Recognition of a ubiquitin-like domain by an antibody Fv

A lysine on one strand of the target offers a binder a positive charge to pair with, a hydrocarbon stem to lean against and an accessible backbone for hydrogen bonds. The target is a ubiquitin-like domain-containing protein from the fish group Percomorphaceae. All structures here, and all verdicts on whether binding improves, weakens or holds, are computed rather than measured.

Target sequence: MGKLYQVMVHGLRGEKTLIDLCNTEEQMQKMTVRQLKEKIAEKLPQTAGQENLRLIFTDKQLNEDAKPLSEYGIQHMSVIQLVIKVPGGLTA

Starting Fv: VH: EVQLVQSGAEVKKPGSSVKVSCKASGYTFTNVKIHWVRQAPGQGLEWIGEIYPSYGVTKYNQKFKDRATLTVDKSTSTAYMELSSLRSEDTAVYYCARVEYFPHGRLKEVWGQGTLVTVSS VL: DIQMTQSPSSVSASVGDRVTITCKASQSVDDFLAWYQQKPGKSPKLLIYKPYGPQSGVPSRFSDSGSGTDFTLTISSLQPEDFATYFCQQDYNQPDTFGGGTKVEIK

Backbone model:
């Protein structure tokens, strides 16, 4: 029984999905926003290629692809909200 | 301690609008979604919609999309639900609720006390 | 919309009894199902959100089972404070939808 690190994604239409990230604390500390986006696209292919897609954790947009999730404070079972960037802000 | 305190009961005529407030305290208001749910007398619960306060992002039950408006005032940590074109079947207790997700699969859900809206001619 | 069909609508039981409440979804909701307790004149109280398990402070006599479309809440030995109405809720897809409720009454 390994440690499975996951996040819960709240999709654009309110759907919920658990996303498996990694199996070790070290991997979790190093995981980047880009890698998270790749795992989301793998599980939710309808999000792939959506250049307006933005990920939100609490009040933060995950704008820096190379930045570790841990620097945003994202941990096991954190909730990531998907939204769409439009002129004047964000929508779902 | 986390609290959601709602505005008082209202009696409304058909065709009018109601705006229910939900004042939050004890947590970071902008980080947590607010849901609105109603319960008609003797009936089950019905989800109206949600708002994410930091960005004002809303999602609505399609049933209410043309009549319901969810807003927030971040400066007072208050969420609002406005329902227009009221009908007698809109008579219900209206609740706000927030769900905060914590690391390692823990969550904290808090409900307001409810606001009775009575629609009668 | 996903319909949640809850049964029974009511049950008459004594302290110490085992009570089983079922909830069926019109389509799969995976594990995204919650159980609520509501007492007269009060807001609903979340007991179990299946992806996360029982809420802090919820007695161990409350347990849930199922996945997909068929779900069960079990109270293994009723206590006086457990007489209430219970609702299931799916939050897999919006709109979130609730079962019709099960009123658990003193026999």
């Amino acid at each position: 029984m390994g440690k499975l690190y996951q996040v819960m994604v709240h999709g654009l239409r309110g759907e919920k999905t658990l996303i498996d990230l990694c199996n070790t604390e070290e991997q979790m500390q190093k995981m980047t926003v880009r890698q998270l986006k790749e795992k989301i696209a793998e599980k939710l292919p309808q999000t792939a290629g959506q250049e307006n897609l933005r990920l939100i954790f609490t009040d933060k947009q995950l704008n820096e692809d190379a930045k570790p999730l841990s620097e945003y404070g994202i941990q096991h079972m954190s909730v990531i909200q998907l939204v769409i960037k439009v002129p004047g802000g964000l929508t779902a | 301690e986390v609290q959601l305190v709602q505005s008082g009961a209202e009696v409304k005529k058909p065709g009018s609008s109601v705006k229910v407030s939900c004042k939050a305290s004890g947590y970071t208001f902008t980080n947590v979604k607010i849901h609105w749910v109603r319960q008609a007398p003797g009936q089950g619960l019905e989800w109206i919609g949600e708002i994410y306060p930091s960005y004002g992002v809303t999602k609505y039950n399609q049933k209410f999309k043309d009549r319901a408006t969810l807003t927030v005032d971040k400066s007072t940590s208050t969420a609002y639900m406005e329902l227009s074109s009221l009908r007698s079947e809109d008579t219900a207790v209206y609740y706000c609720a927030r769900v905060e997700y914590f690391p390692h699969g823990r969550l904290k859900e808090v409900w307001g006390q409810g606001t009775l809206v009575t629609v009668s001619s | 919309d996903i319909q949640m069909t809850q049964s029974p609508s009511s049950v008459s039981a004594s302290v110490g009894d085992r009570v089983t409440i079922t909830c069926k979804a019109s389509q799969s909701v995976d594990d995204f199902l919650a159980w609520y307790q509501q007492k007269p004149g009060k807001s609903p109280k979340l007991l179990i959100y299946k992806p996360y398990g029982p809420q802090s402070g919820v007695p161990s006599r409350f347990s849930d089972s199922g996945s997909g479309t068929d779900f069960t809440l079990t109270i293994s030995s009723l206590q006086p404070e457990d007489f209430a109405t219970y609702f299931c809720q799916q939050d897999y897809n919006q709109p979130d939808t609730f079962g019709g409720g099960t009123k658990v009454e003193i026999k």

The prefixes H: and L: mark the binder's heavy and light chains, each numbered sequentially, and unprefixed residues belong to the target. At the start, that lysine, K16, forms a salt bridge with L:D91. The light chain also covers M8 and M77, while CDR-H2 lies over I56, T58, D59 and the target's C-terminal tail. Each candidate is made from the running best, initially the starting Fv, and compared with it.

H:Y52K is predicted to be damaging. This CDR-H2 tyrosine rests against I56 and T58 and hydrogen-bonds to the T58 backbone. Lysine keeps the interactions with T58 but loses I56, and H:V57 parts from A92. A flexible, charged chain probably covers this patch less well than a ring.

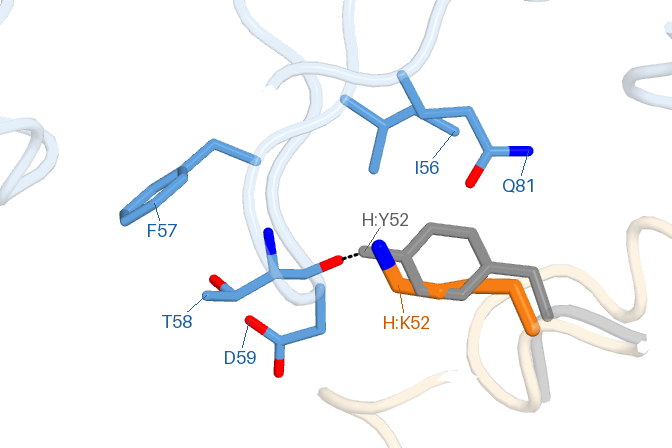
H:Y52K is shown near I56, T58, D59 and Q81, with the old side chain in gray, the new in orange and target residues in blue. Throughout, dashed lines are the polar contacts of just the one model drawn; some don't hold up in repeat predictions, and the text doesn't count them.

H:S54N/L:F32L is far inferior by the score. Beforehand, H:S54 in CDR-H2 touches D59, and L:F32 in CDR-L1 lies across M8, K16 and T17. The candidate cannot be placed reliably on the target, and the cost cannot be assigned to either mutation.

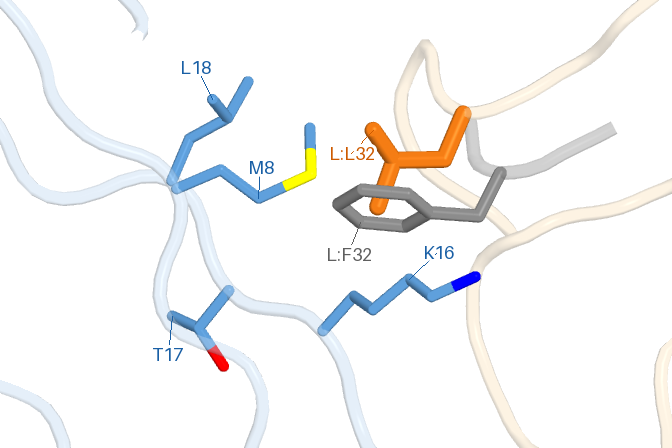
L:F32L is shown beside M8, K16, T17 and L18.

L:D31N/L:P51V is predicted to be advantageous and becomes the running best. Neither side chain at L:31, in CDR-L1, makes a lasting contact. In CDR-L2, proline grazes M8 and M77, whereas valine grazes M8 and L18, and the neighboring L:Y52 loses its hydrogen bond to the M77 backbone. These contacts do not explain the gain, which belongs to the pair.

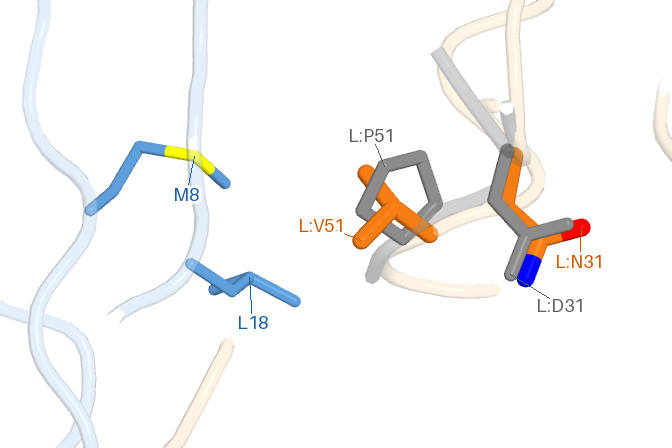
L:P51V and L:D31N appear with M8 and L18.

H:Y55R/L:F32L is predicted to be severely damaging. In the running best, H:Y55 of CDR-H2 sits against I56, D59, Q61 and L90 and hydrogen-bonds to the D59 backbone, while L:F32 meets M8 and K16. With both rings replaced, no dependable complex emerges, and their contributions cannot be separated.

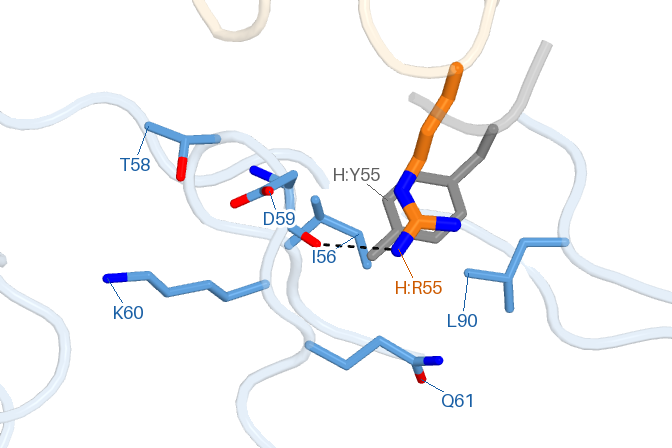
H:Y55R is shown among I56, D59, Q61 and L90.

H:Y55K alone is also far inferior by the score. The binding geometry again becomes uncertain, this time through a single mutation. Tyrosine probably suits the site because it combines a broad face for I56 and L90 with a hydrogen bond to the backbone, whereas lysine would bring a charge toward those nonpolar side chains.

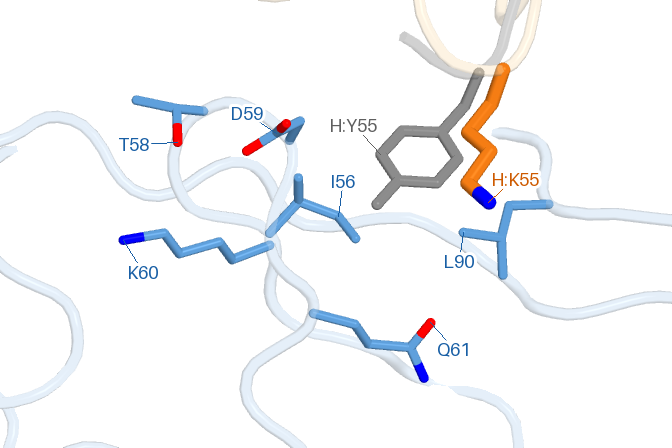
H:Y55K appears with I56, D59, Q61 and L90.

H:P103N is predicted to be tolerated, leaving the running best unchanged. The CDR-H3 proline leans on Q75, while asparagine finds no steady partner. That loop contact appears to contribute little.

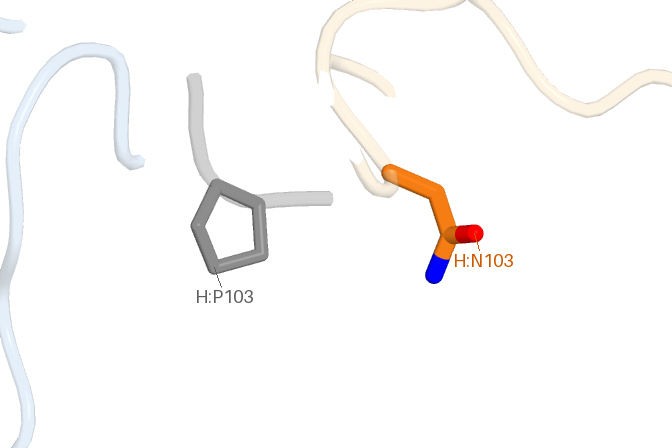
H:P103N is shown with the old binder laid onto the new pose and no target residue near enough to draw.

L:Y92A is about level by the score and is not carried forward. This CDR-L3 residue bonds to K16 backbone to backbone, which alanine does too. H:V57 also picks up T91, and L:F32 picks up T17. A large side chain can evidently be dispensable when the main chain makes the contact.

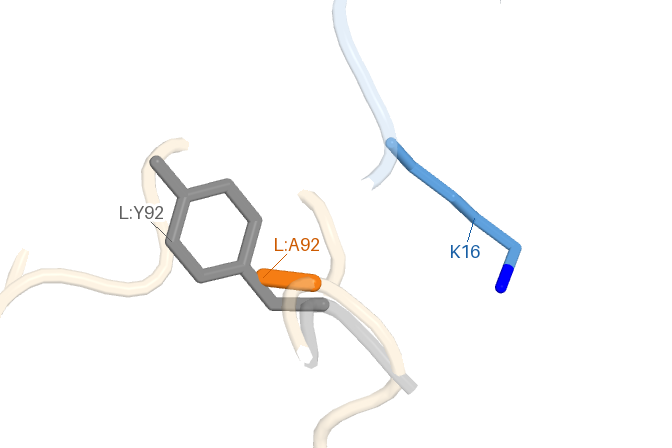
L:Y92A is shown next to K16.

H:T58W/L:F32I is predicted to be strongly damaging. The CDR-H2 threonine only brushes A92, and tryptophan makes no stable contact. Isoleucine still meets M8 and K16, but L:Y52 loses M8 and H:K59 loses G14, although H:Y52 gains Q81. The interface seems to shift, and either mutation could be responsible.

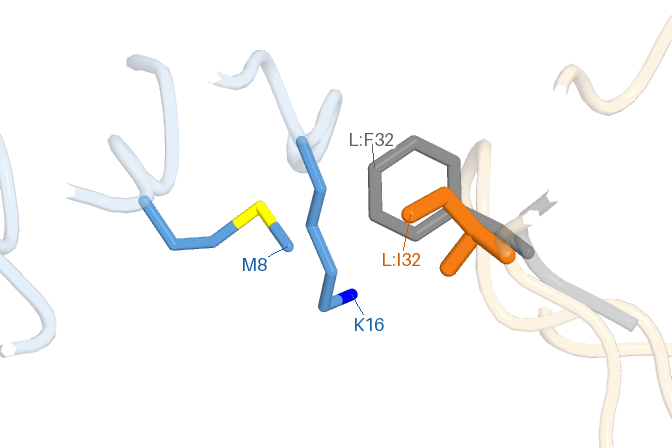
L:F32I is shown against M8 and K16.

By the score, H:N31S/L:Y52N is far inferior. H:N31 in CDR-H1 touches T58 and hydrogen-bonds to the D59 backbone, but the shorter serine scarcely reaches either. L:Y52 covers M8 and M77, while asparagine only skims M77. H:Y52 gains Q81, yet H:Y101 leaves H10 and H:H104 loses its backbone bond to H76. Both sites give up contact, so neither alone can be blamed.

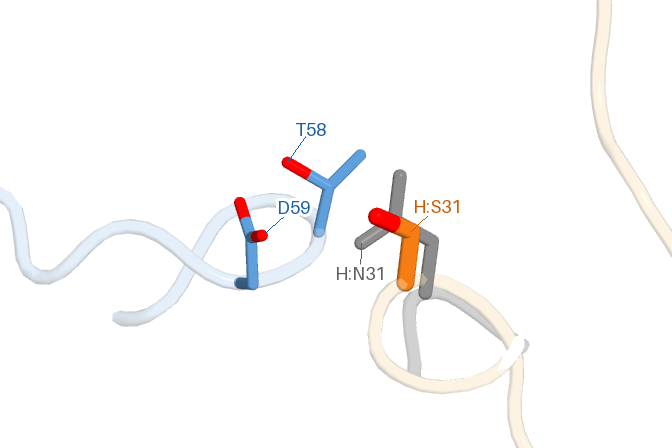
H:N31S appears beside T58 and D59.

H:K33H is superior by the score and joins the running best. The CDR-H1 lysine hydrogen-bonds to H10 and Q81, which histidine touches only lightly, and H:Y52 exchanges I56 for Q81. The contacts give no clear reason for the gain. One possibility is that partly burying the lysine's charge costs more than its hydrogen bonds repay, a penalty that a mostly neutral histidine would avoid.

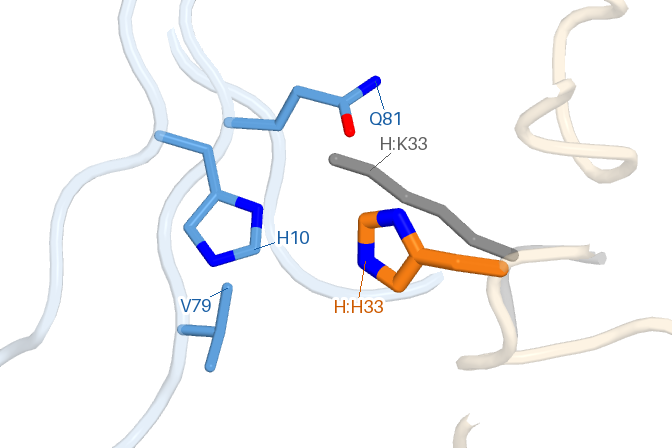
H:K33H is shown with H10, V79 and Q81.

H:Y101M is predicted to be highly damaging. The CDR-H3 tyrosine lies on H10 and V79, and with methionine the Fv has no trustworthy placement. These strand residues may need a flat, rigid partner, which a flexible nonpolar chain cannot supply.

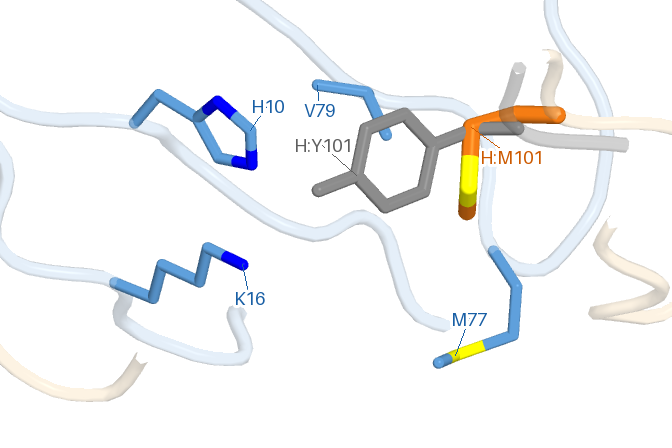
H:Y101M appears among H10, K16, M77 and V79.

L:Q94S is inferior by the score. The CDR-L3 glutamine rests along R13 and G14, where serine makes only glancing contact, and H:V57 loses L90. H:Y55 gains a hydrogen bond to the Q61 backbone, L:F32 gains T17 and L:V51 settles on L18, but these apparently do not make up for the lost reach.

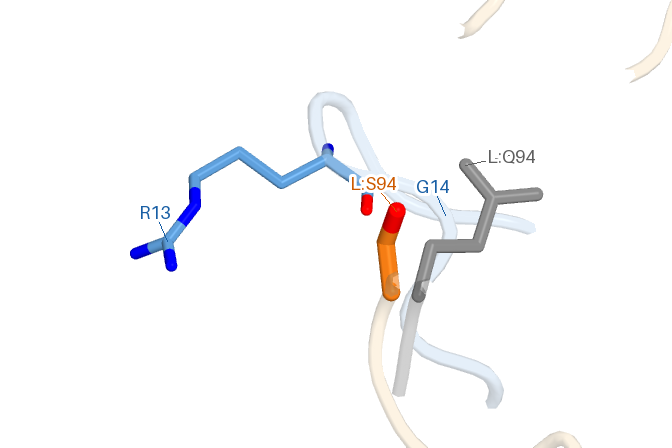
L:Q94S is shown beside R13 and G14.

H:H33Y is predicted to be tolerated, and histidine stays in the running best. Tyrosine turns the light contacts with H10 and Q81 into hydrogen bonds and presses against H10, while H:Y52 loses T58 and H:V57 loses L90. Gains and losses may cancel. The result also fits the idea that an uncharged ring suits this position, with or without hydrogen bonds.

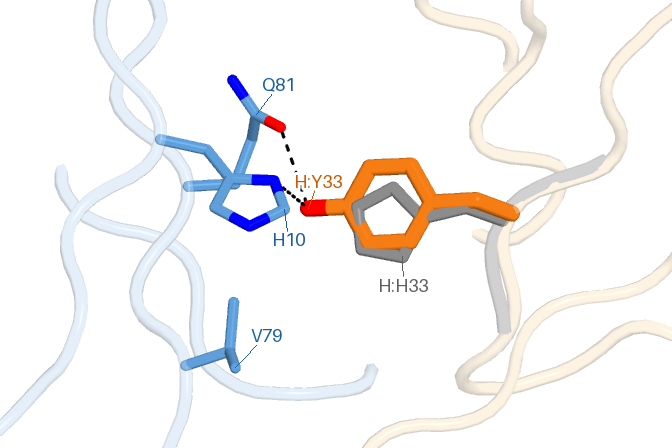
H:H33Y appears with H10, V79 and Q81.

On its own, L:Y52N is predicted to be severely damaging. The ring that covers M8 and M77 is removed, and no reliable binding arrangement is found. Methionines generally associate well with aromatic faces, and a small polar amide is probably a poor substitute. This mutation could account for the earlier result with H:N31S, though that does not show the serine to be harmless.

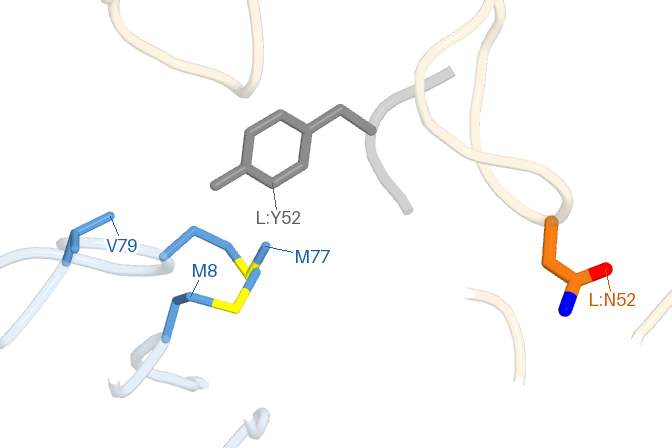
L:Y52N is laid onto the earlier design's pose, near M8, M77 and V79.

L:F32Q is far inferior by the score. Glutamine stays against K16 and adds a hydrogen bond to its backbone, but gives up M8. L:Y52 also loses M8, L:D91 loses its backbone hydrogen bond to K16, and H:Y52 leaves Q81. Phenylalanine thus seems to support the surrounding contacts, which agrees with the poor showing of the paired candidates carrying leucine or isoleucine here.

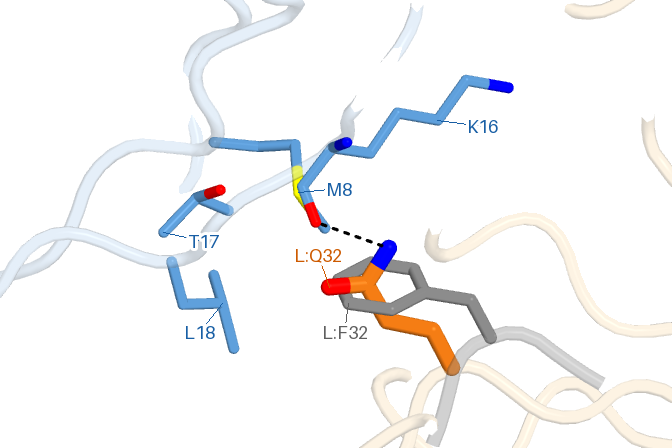
L:F32Q is shown with M8, K16, T17 and L18.

H:V57I is predicted to be advantageous and is kept. The CDR-H2 valine contacts V83, L90 and A92. Isoleucine retains these and adds T91, while H:N31 regains its hydrogen bond to the D59 backbone. The extra carbon probably fills space against the largely nonpolar tail while preserving the branched shape.

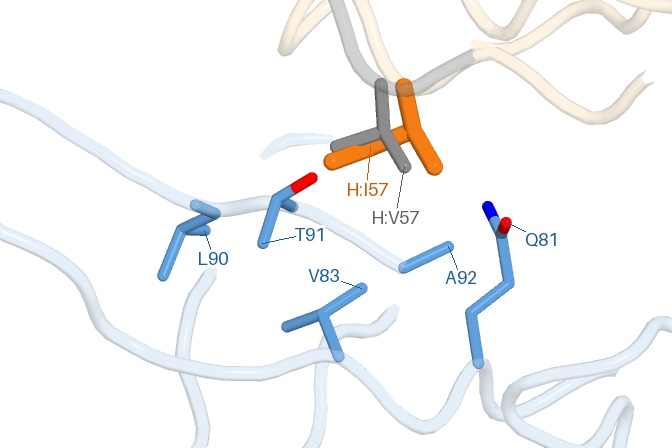
H:V57I appears among V83, L90, T91 and A92.

The best design overall is H:K33H/H:V57I/L:D31N/L:P51V. It is far superior to the starting Fv by the score, and its interface is predicted with confidence.

Final Fv: VH: EVQLVQSGAEVKKPGSSVKVSCKASGYTFTNVHIHWVRQAPGQGLEWIGEIYPSYGITKYNQKFKDRATLTVDKSTSTAYMELSSLRSEDTAVYYCARVEYFPHGRLKEVWGQGTLVTVSS VL: DIQMTQSPSSVSASVGDRVTITCKASQSVDNFLAWYQQKPGKSPKLLIYKVYGPQSGVPSRFSDSGSGTDFTLTISSLQPEDFATYFCQQDYNQPDTFGGGTKVEIK

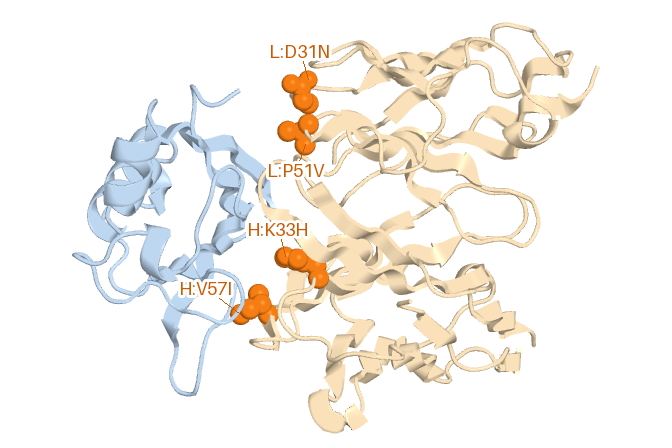
The final complex is shown with the target in pale blue, the binder in pale orange and the side chains that differ from the start as orange spheres.

Against this target, the predictions favor aromatic side chains spread across the site: L:F32 on M8 and K16, L:Y52 on M8 and M77, H:Y101 on H10 and V79, and H:Y55 between I56, the D59 loop and L90. Replacing any of these alone carries a large predicted cost, and replacing H:Y52 beside T58 a more moderate one. They also favor isoleucine at H:57 against the tail, histidine or tyrosine at H:33 near Q81, the reach of glutamine at L:94, and L:N31 with L:V51 as a pair. The salt bridge from L:D91 to K16 persists, although no candidate tests it, and H:103 and L:92 each accept a very different side chain.

The predictions disfavor lysine at H:33, H:52 and H:55, and the exchange of the principal rings for smaller or more flexible groups. A new hydrogen bond is no assurance of better predicted binding when nonpolar contact is lost along with it.